Interviewer: The target is glutaredoxin from Halanaerobium: MSLIGKIKNMINQKKIIYSSEVCSDCQLAEKFFKNNKIDIEIKHIENQENRKELKKRHGKVLVPTIILGNDKFIGFEQNKDMIKKKLNL

The starting antibody Fv, numbered sequentially along each chain, is: VH: QVQLQQSGAELVKPGASVKLSCKASGYTFTILYIYWVKQRPGQGLEWIGEIYLSRGTTNFNEKFKSKATLTVDKSSSTAYMQLSSLTSEDSAVYYCTRDFVSDYWGQGTLVTVSA VL: DIQMTQSPASLSVSVGETVTITCRASENIEDDLAWYQQKQGKSPQLLVYAASRLNDGVPSRFSGSGSGTQYSLKINSLQSEDFGSYYCQHYYGNPPTFGGGTKLEIK

Folding the sequences together gives this model.
Amino acid sequence: MSLIGKIKNMINQKKIIYSSEVCSDCQLAEKFFKNNKIDIEIKHIENQENRKELKKRHGKVLVPTIILGNDKFIGFEQNKDMIKKKLNL
Amino acid sequence: QVQLQQSGAELVKPGASVKLSCKASGYTFTILYIYWVKQRPGQGLEWIGEIYLSRGTTNFNEKFKSKATLTVDKSSSTAYMQLSSLTSEDSAVYYCTRDFVSDYWGQGTLVTVSA
Amino acid sequence: DIQMTQSPASLSVSVGETVTITCRASENIEDDLAWYQQKQGKSPQLLVYAASRLNDGVPSRFSGSGSGTQYSLKINSLQSEDFGSYYCQHYYGNPPTFGGGTKLEIK
């Protein structure tokens, strides 16, 4: 695998936030990721398909649910220090 | 945990209207949608419609679009369903739920339409 | 609307027996299927979602299976607390619809 391929694999590590426009902790999380230029897929649960996906994967539709590689965090502010460590911030 | 607390049983006359409530509470959980489900005695369950608590936007089963009106008071996280022009076919238990697949159901409200 | 045909409508069985309830959708619902238990005078309780995933706290004697248009709920080693009505529900499209129910009675 080339150096460019290795770099692409690193940036394709799974980063997802299940979020909502009416959830204050979610909005703080989205702002945090934006301000730190973290490339993360934002899935708003106002979209029914995102709710179905979250239920299937995690059993409950809870927001924010933050997936960083193999780690899952439910809630942003209560996990902020661990999220920072995972992101090397 | 999320709790959905519904208003009490209603005994009403044909042709009248009734307004049912569903209050959502739960510190660690955000309720975005309230779904309404009808269950007539000895019959199955039917989805009526949903309301988005933040904006009051609704989506209905076409069967119920002229029967039910959904509203919300977002300051109290309370959804309401008004049933109009009541007939005996409207006699049922009405549930609110958090989602169309949910382990969070209200306790149900019995509506009895009787002359 | 997608129609859900559930069978049997009622079933009389003894504690310790194995029960299978089936649900057929009128079109492919891609495993967007749930099973509910409803005890007399109570709200429905979610048993299974996504056709085969057990909801938290549901005993392992319950299992869901199937795909496409054909789905089943199995109860191994039936217990006395398993009495009640059972409903399948699809959530593939709008409106979600329910099967007609299966009343499970102890003989």

Designer: All structures and binding changes here come from computational predictions, not measurements.

Interviewer: The first trial makes heavy-chain T30V, L32M and S54G. On the target, Thr30 grazes Val22, Cys23 and Val63, Leu32 rests against Ile45, and Ser54 against Val22. Is this positive, negative or null for affinity?

Designer: Positive, by prediction, so all three are kept. Val30 and Met32 make no steady contact and Gly54 only brushes the target's Val22, so the contacts don't explain the gain.

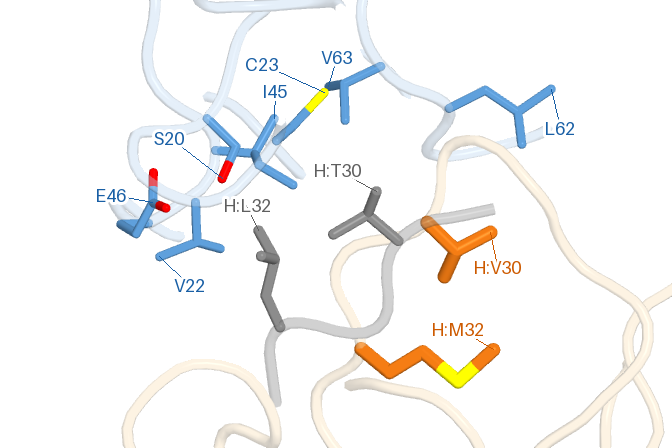
Heavy-chain L32M and T30V, old side chains gray and new orange, with target residues including Val22, Ile45 and Val63 in blue. Throughout, dashed lines are the polar contacts of just the one model drawn; the text follows the consensus of the predictions, so the two can differ.

Interviewer: Heavy-chain Tyr27 just reaches the target's Leu62. Is binding lower or higher after Y27D?

Designer: Predicted to be lower, so Tyr27 stays. Asp27 has no stable partner, although heavy-chain Val101 settles against the target's Lys55. The ring may support its own loop.

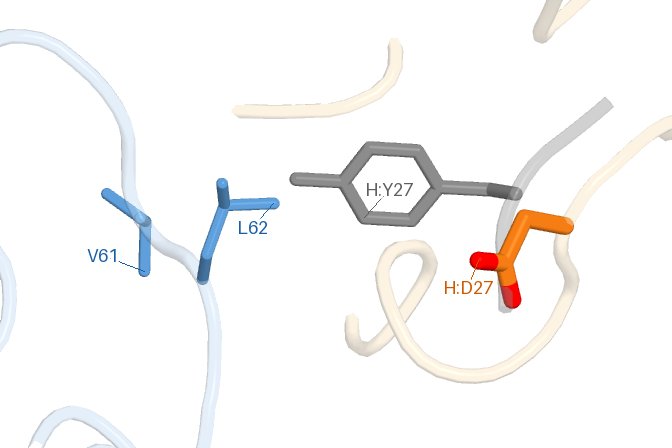
Heavy-chain Y27D with target Val61 and Leu62.

Interviewer: Heavy-chain Phe100 lies against the target's Arg51 and Lys52. If I order F100W, should I expect better or worse binding?

Designer: Expect far worse, and keep Phe100. The variant cannot be placed reliably on the target. Perhaps tryptophan is too large to fit against those long side chains.

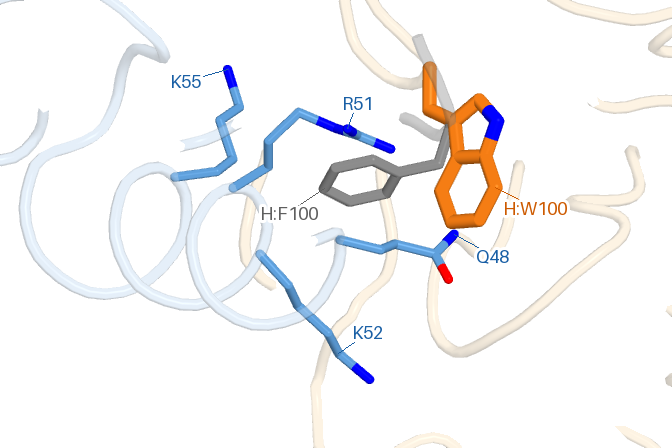
Heavy-chain F100W with target Gln48, Arg51, Lys52 and Lys55.

Interviewer: Heavy-chain Arg55 forms a salt bridge with the target's Glu21. Is R55K likely to make the binder stickier?

Designer: No, predicted binding is about the same, and Arg55 stays. Lysine makes the same bridge, suggesting that either positive group serves.

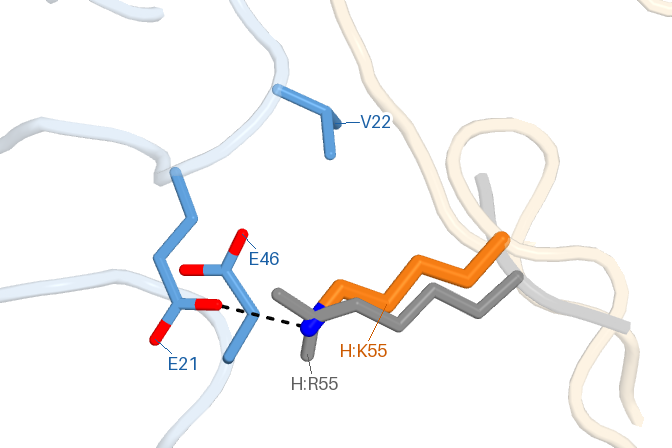
Heavy-chain R55K with target Glu21, Val22 and Glu46.

Interviewer: Next come heavy-chain Y33R, V101I and Y104L. Tyr33 lies along the target's Arg51 and hydrogen-bonds to it, while Val101 and Tyr104 skim the target's Lys55 and Lys60, respectively. Is this a weaker or stronger partner?

Designer: Much weaker, the prediction suggests, so none is kept. No dependable bound structure emerges. Arginine could repel the target's Arg51, but the trial doesn't isolate that mutation.

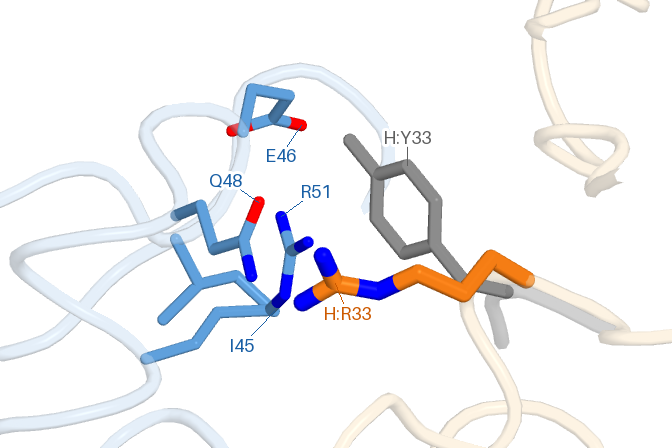
Heavy-chain Y33R, laid onto the earlier design's pose, with target Glu46, Gln48 and Arg51.

Interviewer: Light-chain Tyr49 leans on the target's Lys55, and light-chain Tyr92 hydrogen-bonds through its backbone to the target's Lys52. How do you rate Y49L with Y92M for affinity?

Designer: Strongly negative, as computed, and both are dropped. The binding geometry becomes uncertain. Losing aromatic surface near the lysines may hurt, though neither mutation can be blamed alone.

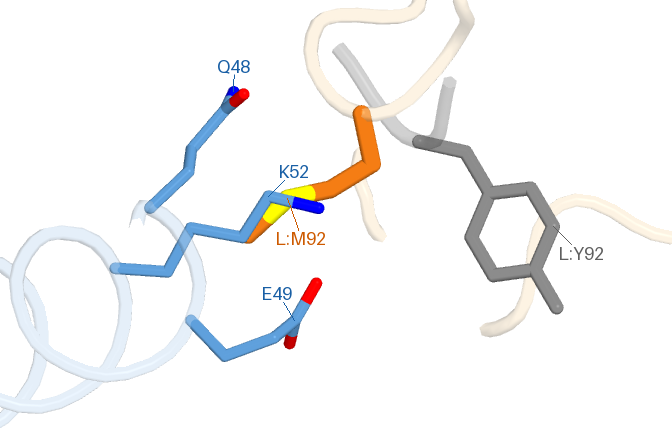
Light-chain Y92M, laid onto the earlier design's pose, with target Gln48, Glu49 and Lys52.

Interviewer: Now heavy-chain F29L and F100L, with light-chain D32N. Phe29 grazes the target's Leu62, Val63 and Pro64, Phe100 covers its Arg51 and Lys52, and Asp32 salt-bridges that lysine. Lower or higher binding?

Designer: Far lower in the prediction, so none carries forward. There is no trustworthy complex to inspect, but removing both a ring and a charge around the target's Lys52 is a plausible cause.

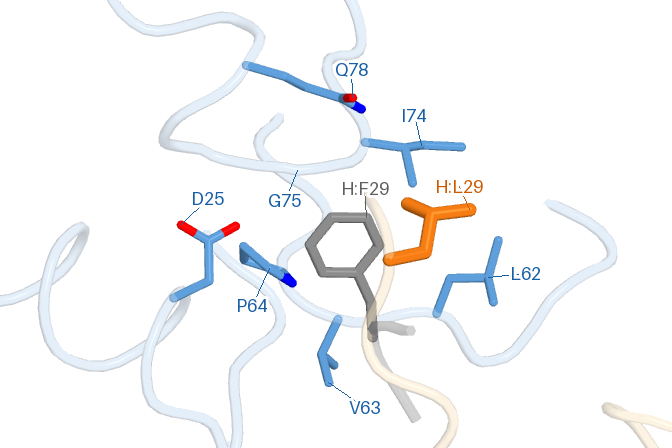
Heavy-chain F29L with target residues including Leu62, Val63 and Pro64.

Interviewer: Consider heavy-chain I31V and R55W, with light-chain Y92K. Ile31 contacts the target's Val22 and Cys23, Arg55 pairs with its Glu21, and Tyr92's backbone bonds to its Lys52. Would this bind better or worse than the best design so far?

Designer: Better, as modelled, and all three are adopted. Val31 meets the target's Val63, Trp55 spreads over its Glu21 and Glu46, and Lys92 retains the backbone bond. Heavy-chain Val30 also reaches the target's Val22, and heavy-chain Tyr35 hydrogen-bonds to its Gln48. Broader packing may outweigh the lost salt bridge, but the credit belongs to the set.

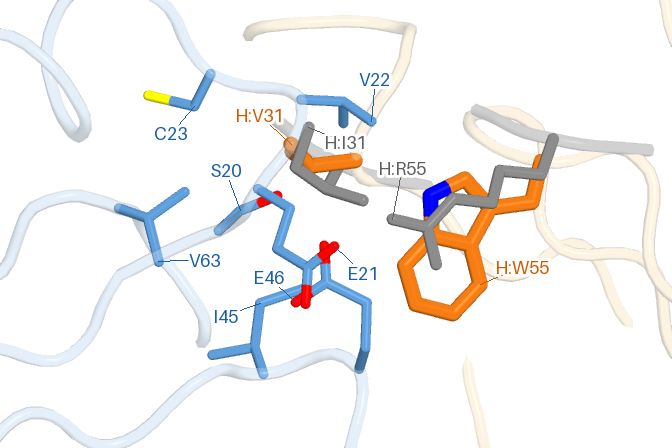
Heavy-chain I31V and R55W with target residues including Glu21, Val22, Glu46 and Val63.

Interviewer: What about heavy-chain W55Q and D103E, with light-chain Y49V? Trp55 covers those glutamates, while Asp103 salt-bridges the target's Lys55 and Tyr49 rests against it. Any stickier?

Designer: No, predicted to be less sticky, so all are discarded. Gln55 hydrogen-bonds to the target's Glu21 and touches its Val22, Glu103 switches to its Lys60, and Val49 still meets its Lys55. Heavy-chain Tyr35 loses its bond to the target's Gln48. The new contacts may not repay the lost aromatic surface.

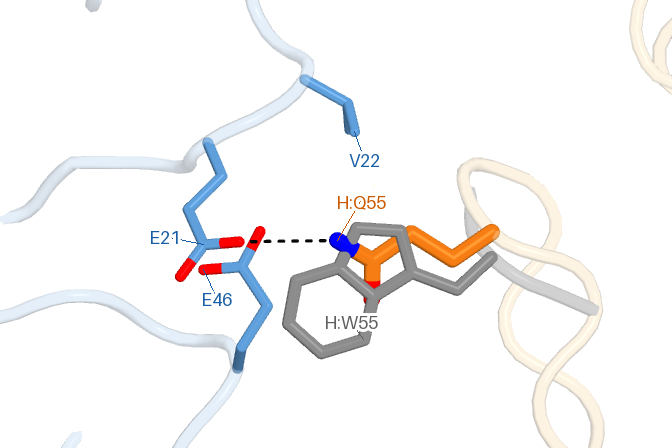
Heavy-chain W55Q with target Glu21, Val22 and Glu46.

Interviewer: Heavy-chain Val101 only brushes the target's Lys55. Is the V101D variant a weaker or stronger partner?

Designer: Stronger, by prediction, and it becomes the best design so far. Asp101 salt-bridges that lysine, and heavy-chain Phe100 gains contact with the target's Gln48. The new charge pair probably outweighs two light-chain costs: Lys92 loses its backbone bond, and Asp32 nears the target's like-charged Glu49.

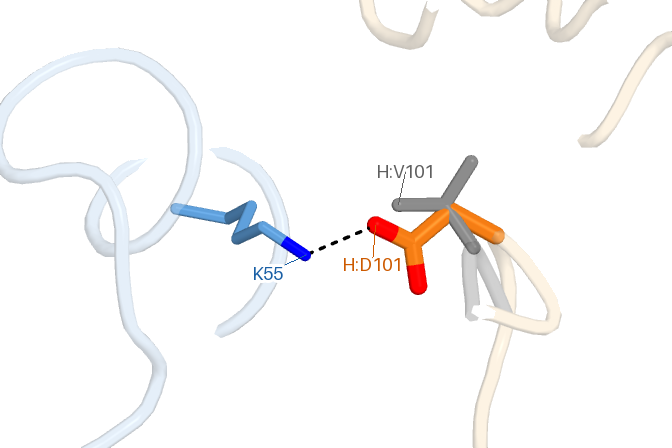
Heavy-chain V101D with target Lys55.

Interviewer: Heavy-chain Val31 now sits against the target's Ile45, and light-chain Ala50 grazes the target's Lys56. Are V31I and A50W together positive, negative or null?

Designer: Negative for predicted affinity, so neither stays. Trp50 presses on that lysine, but Ile31 has no steady contact and heavy-chain Phe100 leaves the target's Gln48. The added bulk may shift the fit.

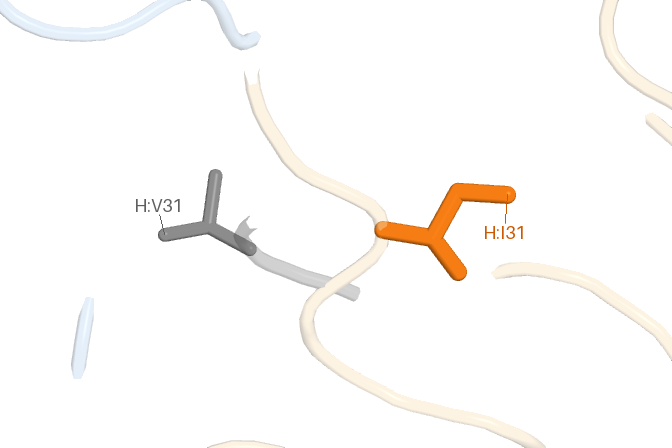
Heavy-chain V31I, with the old binder laid onto the new pose and no target residue near enough to draw.

Interviewer: Light-chain Asp32 lies against the target's Lys52 in a salt bridge, close to the target's Glu49. Is binding lower or higher after D32E?

Designer: Lower, as computed, so it is set aside. Glu32 keeps the same neighbours. Heavy-chain Tyr27 and Asp101 gain contacts, but heavy-chain Phe100 and Asp103 let go of the target's Lys55, and light-chain Asp56 loses its bridge to the target's Lys60. The longer side chain may nudge distant pairs apart in this setting.

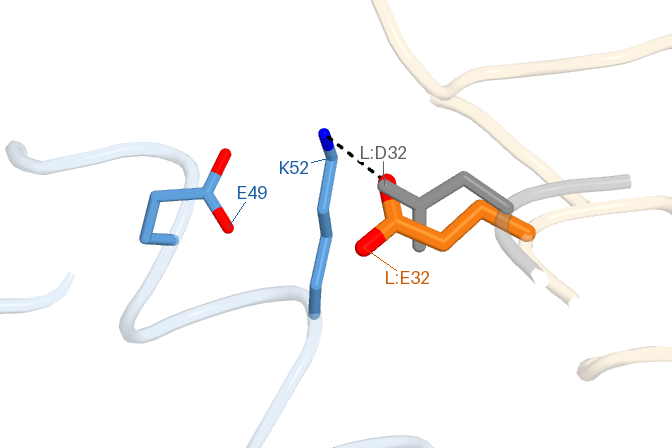
Light-chain D32E with target Glu49 and Lys52.

Interviewer: Suppose I order light-chain D32E together with heavy-chain L53P. Asp32 has those same contacts, and Leu53 has no steady one. Better or worse?

Designer: Better; predicted binding improves, and both are kept. Glu32 holds the bridge and Pro53 stays off the target. In the heavy chain, Val31's backbone bonds to the target's Arg51 and Met32 meets its Val61. Heavy-chain Tyr33 trades hydrogen bonds with the target's Glu46 and Arg51 for one with Gln48, which heavy-chain Phe100 leaves. Since D32E alone does worse, proline makes the difference here, perhaps by reshaping neighbouring loops.

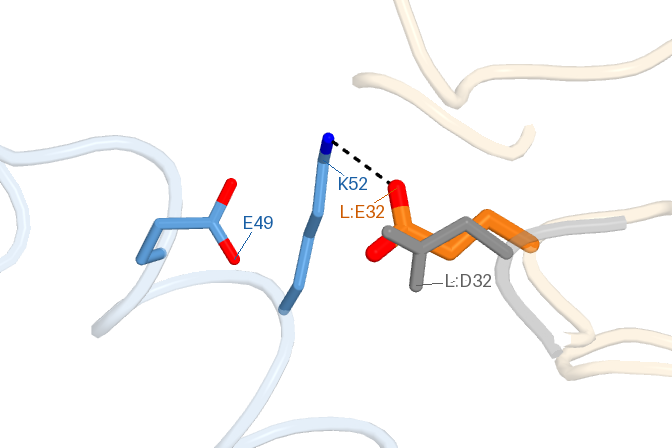
Light-chain D32E beside target Glu49 and Lys52.

Interviewer: Light-chain Ala50 now rests on the target's Lys56. Is A50W alone likely to make the binder stickier?

Designer: No, it is expected to be less sticky, so Ala50 remains. Trp50 touches the target's Lys52 and Lys56, but heavy-chain Tyr33 loses its bond to the target's Gln48. A small residue seems to allow a better overall fit.

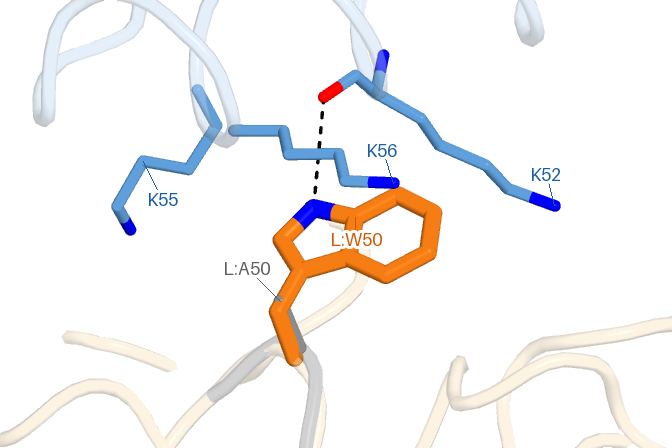
Light-chain A50W with target Lys52, Lys55 and Lys56.

Interviewer: Take heavy-chain V31I with light-chain R53I and N55D. Val31 contacts the target's Arg51 and Val63, Arg53 hydrogen-bonds to the backbone of its Lys56, and Asn55 has no stable partner. Weaker or stronger?

Designer: Neither, going by the prediction, so the design is unchanged. Ile31 adds contact with the target's Ile45, Ile53 lies against its Lys56, and Asp55 remains unengaged. Heavy-chain Tyr33 again loses its hydrogen bond. Extra packing may simply offset lost bonds.

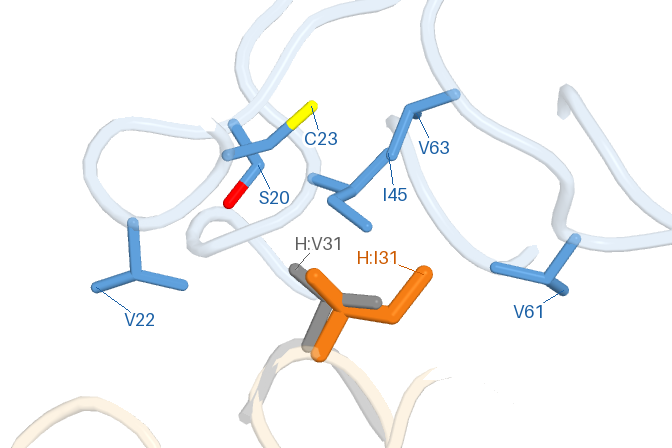
Heavy-chain V31I with target residues including Ile45 and Val63.

Interviewer: Which design is best overall?

Designer: The one carrying heavy-chain T30V, I31V, L32M, L53P, S54G, R55W and V101D, with light-chain D32E and Y92K. It is predicted to bind far better than the start, with a confidently modelled interface.

Its sequence is: VH: QVQLQQSGAELVKPGASVKLSCKASGYTFVVMYIYWVKQRPGQGLEWIGEIYPGWGTTNFNEKFKSKATLTVDKSSSTAYMQLSSLTSEDSAVYYCTRDFDSDYWGQGTLVTVSA VL: DIQMTQSPASLSVSVGETVTITCRASENIEDELAWYQQKQGKSPQLLVYAASRLNDGVPSRFSGSGSGTQYSLKINSLQSEDFGSYYCQHYKGNPPTFGGGTKLEIK

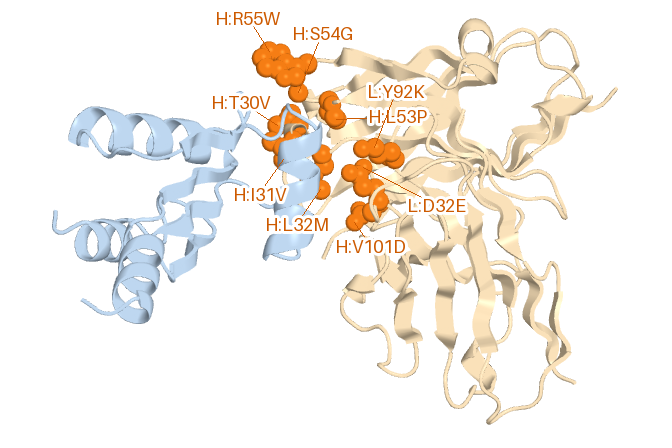
The whole final complex, target pale blue and binder pale orange, with side chains that differ from the start as orange spheres.

Interviewer: What does this target want from a binder?

Designer: The predictions favor acids and aromatic rings around its basic helix. Heavy-chain Asp99 pairs with the target's Arg51, heavy-chain Asp101 and Asp103 with its Lys55, and light-chain Glu32 with its Lys52, while light-chain Asp56 reaches its nearby Lys60. Heavy-chain Tyr33 and Phe100 and light-chain Tyr49 and Tyr91 lie against the helix's long side chains, whose hydrocarbon stems suit rings.

On the target's loops, they favor heavy-chain Tyr52 and Trp55 over the glutamates, and modest hydrophobic residues at heavy-chain 30 to 32 against the valines. They disfavor tryptophan at heavy-chain 100 or light-chain 50, aspartate at heavy-chain 27, and combinations that strip the central rings. The longer acid at light-chain 32 is favored only alongside heavy-chain Pro53, so judge such mutations in context.